# Side chains at the interface of a minibinder and a DUF6894 protein

Target, a DUF6894 domain-containing protein from Microvirga: MRCYFNLVNGSEKIPDPDGIEVRDLKQAYAQALKAIEELREEDDASEGDWSNWSLEVTDSTGSVLFHINLGNSLH

Starting minibinder, 78 residues: SKKEERAIRATEELIREVEEVLELRDDPSLRMYLRYFRSQLRRLKSGEISARSNEPAFLFIKRLFRRTKARVMAELNQ

The target's site combines hydrophobic strand residues, an acidic helix bearing Glu38 and Glu42, and two loops, one around Pro17 and one around Trp50. The binder lays its third helix across this surface, while its second helix meets target Pro17.

All structures and effects here come from computed predictions, not measurements. Each variant is built on and compared with the incumbent, the best design so far.

## The third helix and the target's loops

Does the R67N variant show enhanced affinity over the starting design? No, predicted affinity is diminished. Binder Arg67 forms a salt bridge with target Asp16, hydrogen-bonds to the Gly19 backbone and lies against Gly19 and Ile20. Asparagine only grazes Ile20, probably lacking both the reach and the charge for this loop. Arg67 stays.

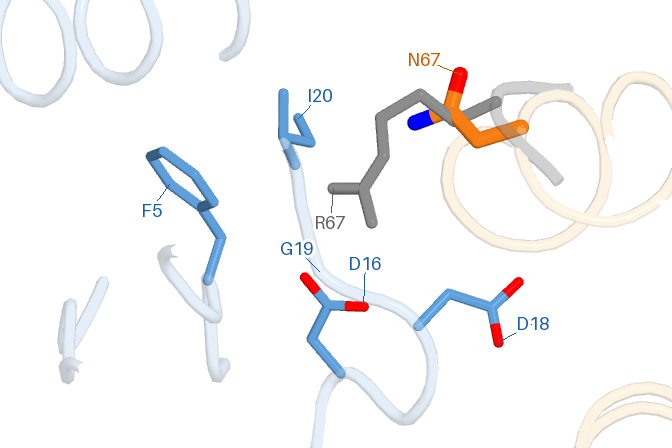
R67N, with the old side chain in gray, the new one in orange, and target residues including Asp16, Gly19 and Ile20 in blue. Throughout, dashed lines are the polar contacts of just the one model drawn; only those that persist from model to model count as bonds in the text.

In which direction do Y33L and P56Q push binding? Sharply downward, in the prediction. In the incumbent, binder Tyr33 rests on target Pro17, and binder Pro56 nestles against target Gly48, Asp49, Trp50 and Trp53. The variant cannot be placed reliably on the target, so its contacts are unknown. Losing either ring could be costly, and neither mutation is kept.

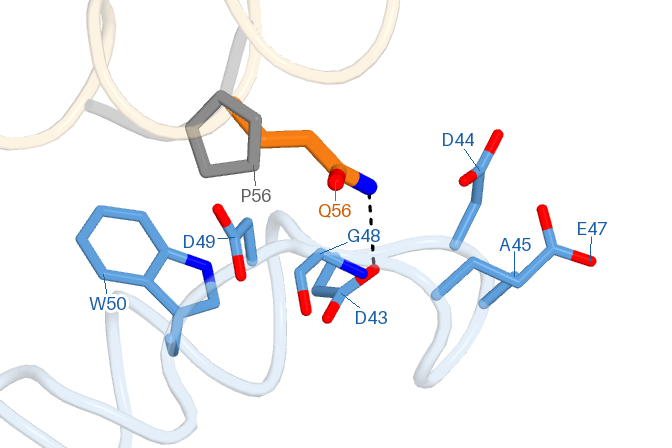
P56Q near target Gly48, Asp49 and Trp50, with the old binder laid onto the new pose.

How does binding shift, if at all, with L64E and R67Y? It is predicted to shift far downward. Binder Leu64 lies against target Asp16, and glutamate puts a like charge there. Tyr67 hydrogen-bonds to target Glu38 but gives up the Asp16 salt bridge. Together the mutations plausibly turn attraction into repulsion, and both are dropped.

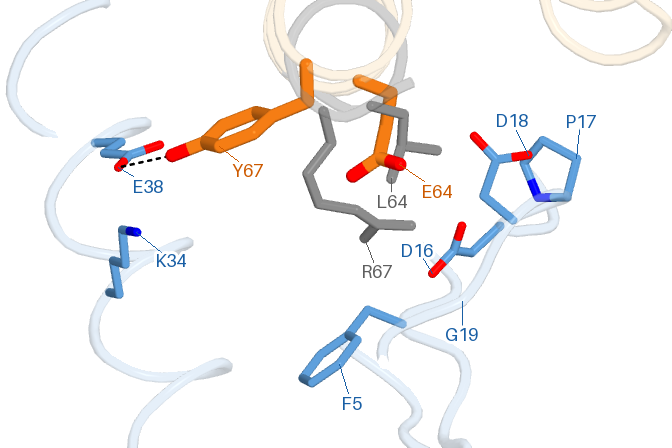
L64E and R67Y, with target Asp16, Asp18 and Glu38.

## The center of the site and its flanks

Tighter or looser binding after R63F? Tighter, as modelled. Binder Arg63 lies against Ala35 and Glu38 on the target's helix and forms a salt bridge with the latter. Phenylalanine touches the same two residues without the bridge, which suggests that a broad nonpolar face is worth more here than a charge pair. This variant becomes the incumbent.

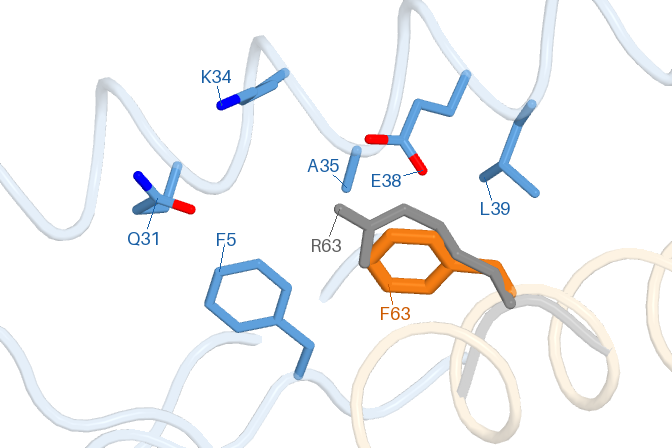
R63F, with target Ala35, Glu38 and Leu39.

True or false: E4K and M32S change how well the binder holds the target. False; it is predicted to bind about as well. Binder position 4, in the first helix, has no lasting target contact with either residue, and Ser32 still touches target Pro17 as methionine does. Neither mutation is adopted from this variant.

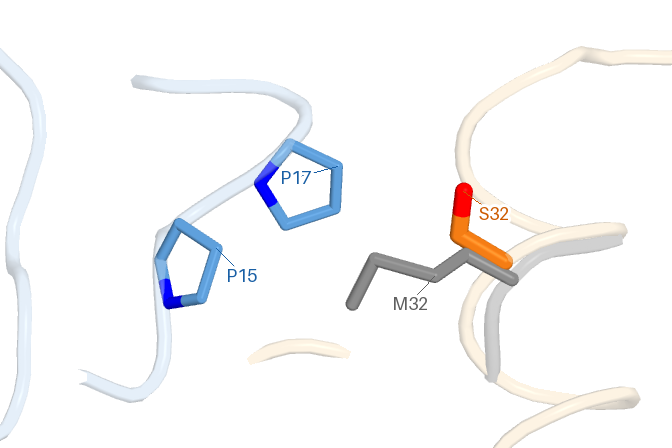
M32S, with target Pro15 and Pro17.

Does the variant with F60K and R71N show enhanced affinity? No, computed affinity is greatly diminished. Binder Phe60 sits on target Phe5, Asn6, Leu7 and Leu55, whereas lysine reaches Leu7 and Ile14. Binder Asn71 trades a salt bridge with target Asp18 for contacts with Ile20 and Gln31. The binder also moves, taking its second helix off target Pro17. A charge on the hydrophobic strands is a likely cause, though R71N may contribute. The incumbent stands.

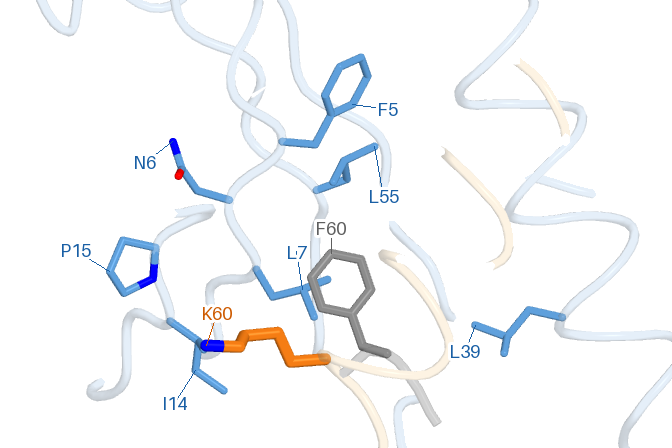
F60K, with target Phe5, Leu7, Ile14 and Leu55.

In which direction do E4K and Y36H push binding? Upward, by prediction, and both join R63F in the incumbent. Neither position touches the target consistently before or after, and the new contact between binder Asn54 and target Glu47 offers little explanation. The earlier neutral pair containing E4K hints that Y36H matters more, but no variant isolates it.

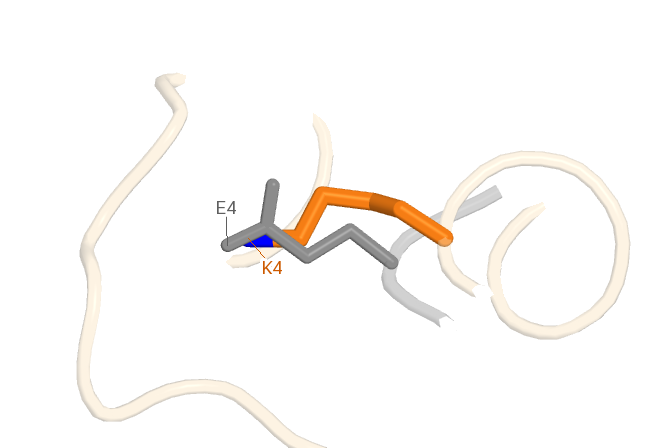
E4K, with no target residue near enough to be drawn.

## Along the third helix

Can you tell how binding shifts, if at all, with R67E? Modelled binding shifts downward. Binder Glu67 touches target Ile20, hydrogen-bonds to Gln31 and pairs with Lys34, but it loses the Asp16 bridge and sits near the like charge of Glu38. The new partners apparently cannot make up for an acid in acidic surroundings, and Arg67 remains.

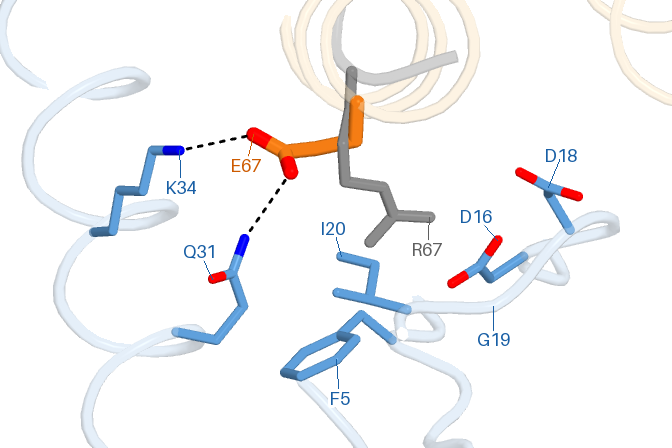
R67E, with target Asp16, Ile20, Gln31 and Lys34.

Tighter or looser binding after I61V and R67H? Much looser, in the prediction. Binder Val61, one carbon smaller than isoleucine, now only brushes target Ile14. Binder His67, short and mostly uncharged, keeps target Ile20 but loses Asp16 and Gly19. Either loss could contribute, and the pair is set aside.

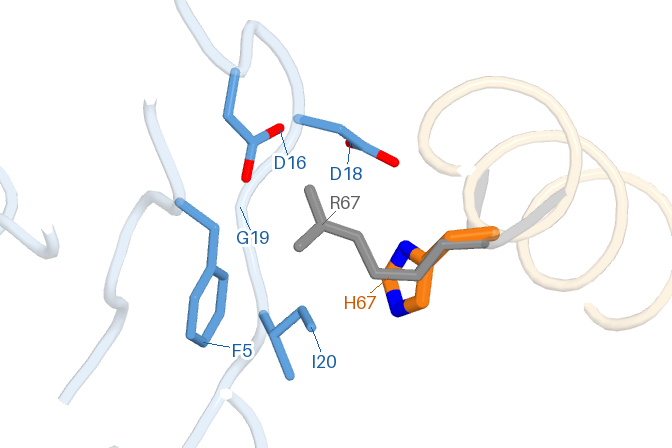
R67H, with target Asp16, Gly19 and Ile20.

True or false: with N54H and A57M, the binder holds the target less well than the incumbent does. False; predicted binding is about equal. Binder Asn54 touches target Glu47 and Gly48 and hydrogen-bonds to the Glu47 backbone, all of which histidine gives up. Binder Met57 settles against target Ile14 and Trp53, where alanine scarcely reaches Leu7 and Ile14. Loss and gain may cancel, and the incumbent is unchanged.

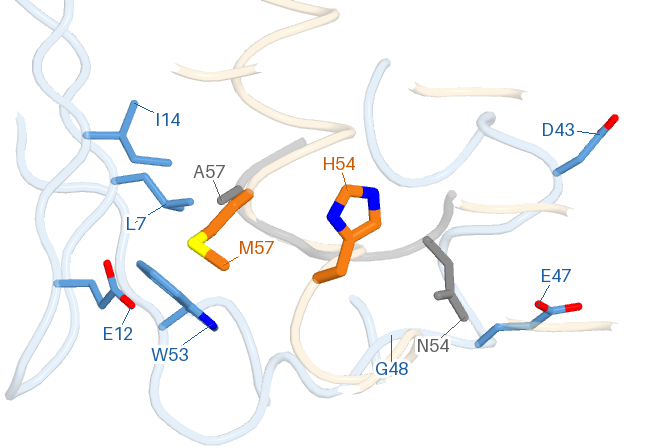
N54H and A57M, with target Ile14, Glu47, Gly48 and Trp53.

## Around the target's Pro17

Does the variant with Y33L and R67H show enhanced affinity? No, expected affinity is much diminished. Binder Leu33 still touches target Pro17, though without an aromatic face, and His67 again lacks the bridge to target Asp16. Binder Thr68 also loses its hydrogen bond to target Asp18. Both mutations disturb the same loop, so their shares cannot be separated, and neither is kept.

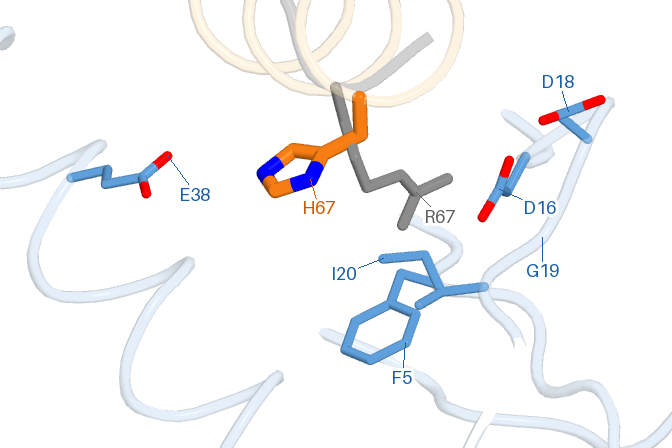
R67H, with target Asp16, Asp18, Ile20 and Glu38.

In which direction does Y33K push binding? Steeply downward, as computed. Binder Lys33 makes only glancing contact with target Pro17, and neighboring Met32 loses its hold on that proline too. Aromatic rings stack well on proline, and a flexible, charged chain is probably a poor substitute. The mutation is discarded.

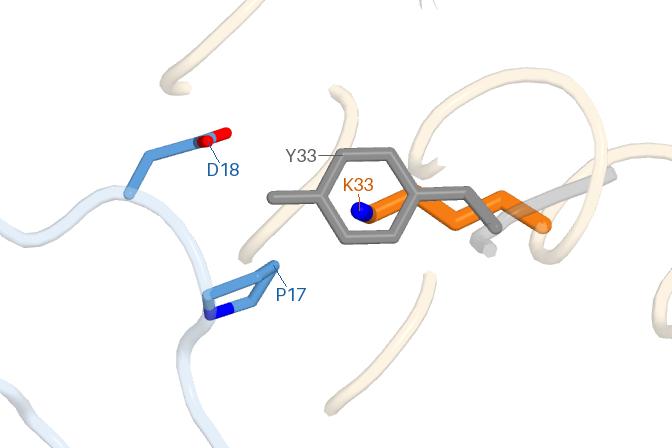
Y33K, with target Pro17 and Asp18.

How does binding shift, if at all, with Y33N and L59F? The predicted shift is far downward. Binder Asn33 hardly reaches target Pro17. Binder Leu59 fits against target Glu42, Asp43 and Trp50, while the bulkier phenylalanine keeps only Glu42. Packing thins in two places, either of which might explain the drop, and the incumbent holds.

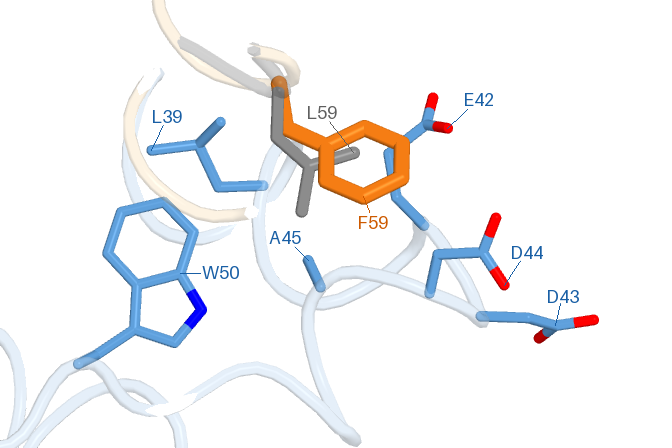
L59F, with target Glu42, Asp43 and Trp50.

## The hydrophobic patch and the acidic rim

Tighter or looser binding after N54Y and F60R? Looser, by prediction. Binder Tyr54 loses asparagine's contacts with target Glu47 and Gly48. Binder Arg60 touches only target Ile14, leaving the patch around Phe5, Leu7 and Leu55 that phenylalanine covers. As in the variant containing F60K, the binder moves and lets go of target Pro17, again suggesting that charge is unwelcome at position 60. Neither mutation is retained.

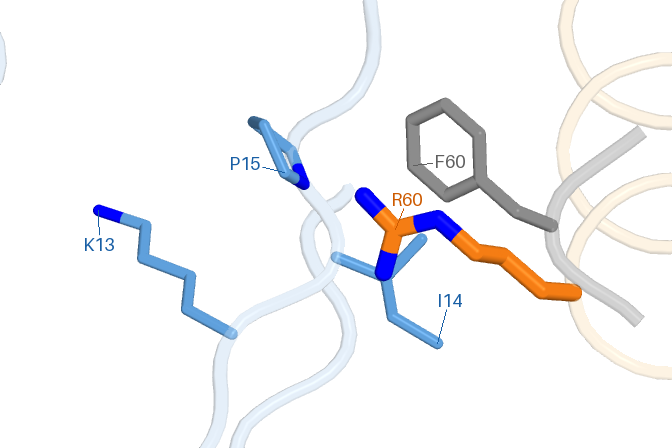
F60R near target Lys13, Ile14 and Pro15, with the old binder laid onto the new pose.

True or false: with K3H, the binder holds the target better than the incumbent does. False; modelled binding is about the same. Binder Lys3 forms a salt bridge with target Glu47, and histidine makes no persistent contact. That bridge seems to be worth little, as is common for charge pairs exposed to water. Lys3 stays.

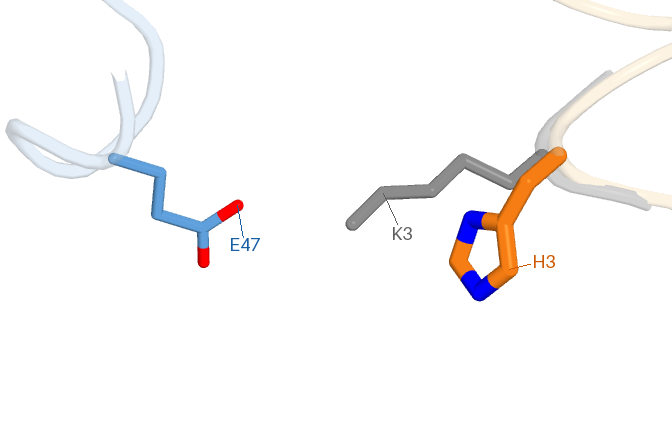
K3H, with target Glu47.

Does the F63Q variant show enhanced affinity over the incumbent? No, predicted affinity is diminished. Binder Gln63 touches target Ala35 and Leu39 and hydrogen-bonds to the Ala35 backbone, yet falls short of the ring lying on Ala35 and Glu38. With both arginine and glutamine ranking below phenylalanine, this spot appears to prefer nonpolar packing. Phe63 remains.

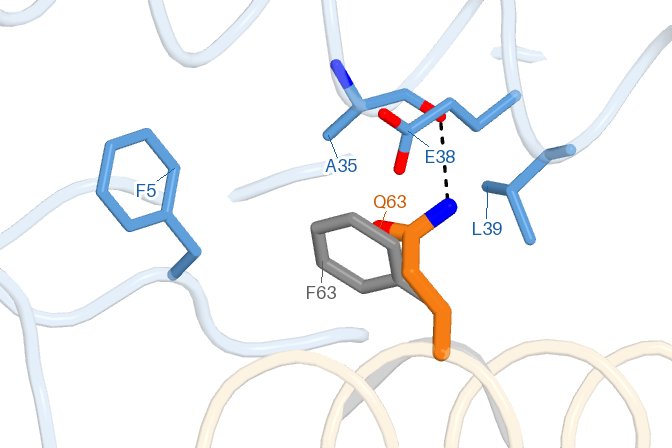
F63Q, with target Ala35, Glu38 and Leu39.

## The second helix and the loop it faces

Can you tell how binding shifts, if at all, with Y33R? Computed binding shifts far downward. Binder Arg33 gains a hydrogen bond to the backbone of target Pro15 but abandons tyrosine's packing against Pro17. A polar link seems a poor exchange for ring-on-ring contact, and the mutation is dropped.

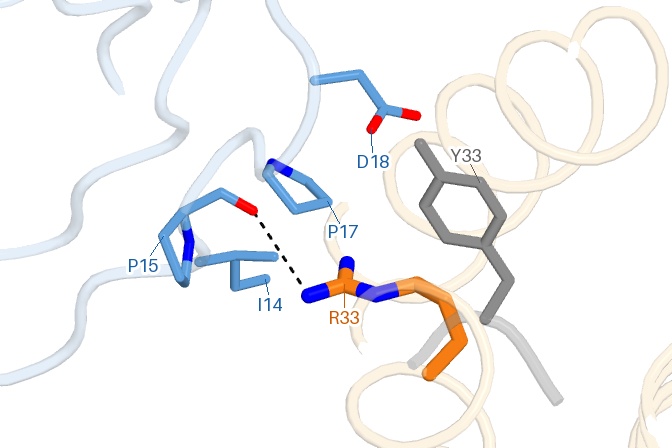
Y33R, with target Pro15, Pro17 and Asp18.

Tighter or looser binding after Y33F and F37L? Tighter, in the prediction, and both enter the incumbent. Binder Phe33 keeps a ring on target Pro17, so the tyrosine hydroxyl looks dispensable. Binder position 37 has no regular target contact either way. Elsewhere, binder Ser29 gains a hydrogen bond to target Asp18, and binder Arg52 a backbone hydrogen bond with target Asp49. Either mutation might subtly improve the seating, so the credit belongs to the pair.

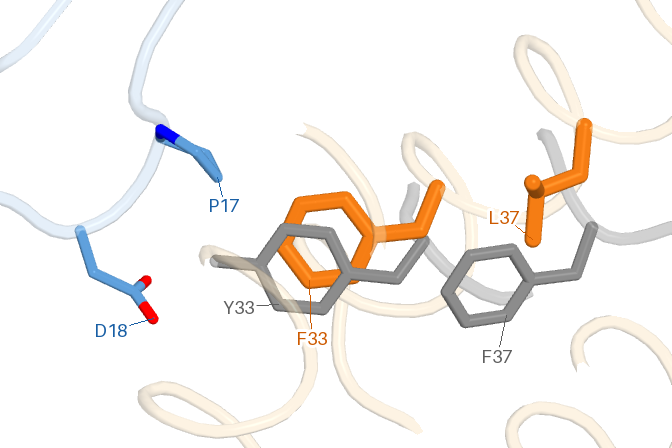
Y33F and F37L, with target Pro17 and Asp18.

In which direction do F33I and I61P push binding? Far downward, as modelled. Binder Ile33 still touches target Pro17 but has no ring, and binder Pro61 loses isoleucine's contact with target Ile14. Proline may also distort the third helix, which would fit binder Arg52 parting from target Gly48 and Asp49. Neither mutation is carried forward.

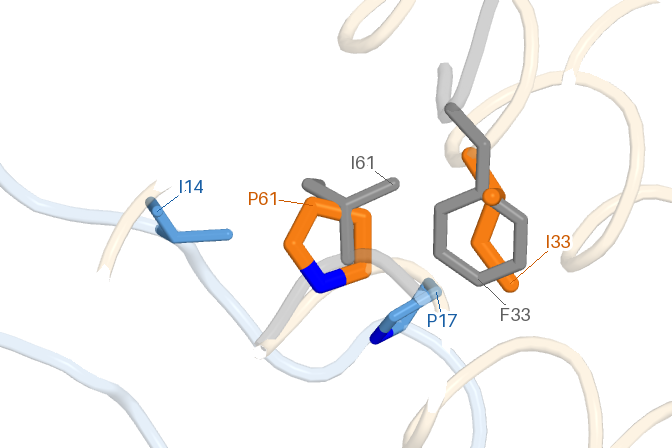
F33I and I61P, with target Ile14 and Pro17.

## The whole interface

The best design overall carries E4K, Y33F, Y36H, F37L and R63F. It is predicted to bind far better than the start, and its interface is modelled with confidence. In this complex, binder His36 also rests against target Ile14.

Final sequence: SKKKERAIRATEELIREVEEVLELRDDPSLRMFLRHLRSQLRRLKSGEISARSNEPAFLFIKFLFRRTKARVMAELNQ

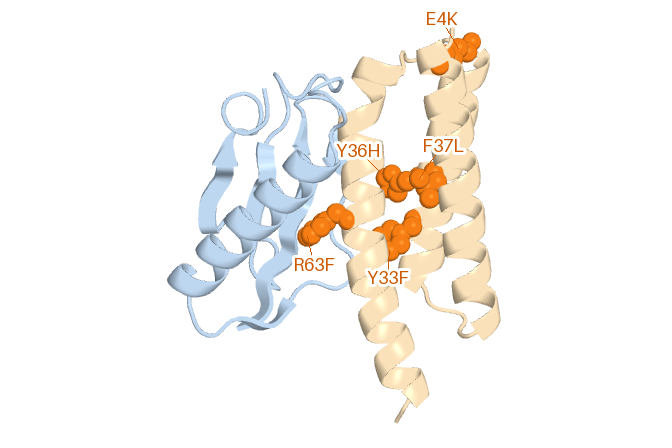
The final complex, with the target in pale blue, the binder in pale orange and the side chains that differ from the start as orange spheres.

The predictions favor three aromatic side chains on the binder: Phe60 on the target's hydrophobic strands, Phe63 against target Ala35 and Glu38, and phenylalanine or tyrosine at position 33 over target Pro17. They also favor the long, positive Arg67 reaching target Asp16. Single mutations support positions 33, 63 and 67, whereas the case for Phe60 rests on paired mutations, as does that for keeping binder Pro56, Leu59, Ile61 and Leu64.

Around this core, binder Lys62 and Arg66 pair with target Glu42, and binder Arg71 with target Asp18, though none is tested alone. Binder positions 3 and 32 appear more forgiving. The predictions argue against replacing the aromatic residues with charged or polar ones, shortening Arg67, placing acids near target Asp16, or putting proline at binder position 61. On this target, they favor keeping a well-seated ring even when its replacement offers a hydrogen bond or a salt bridge.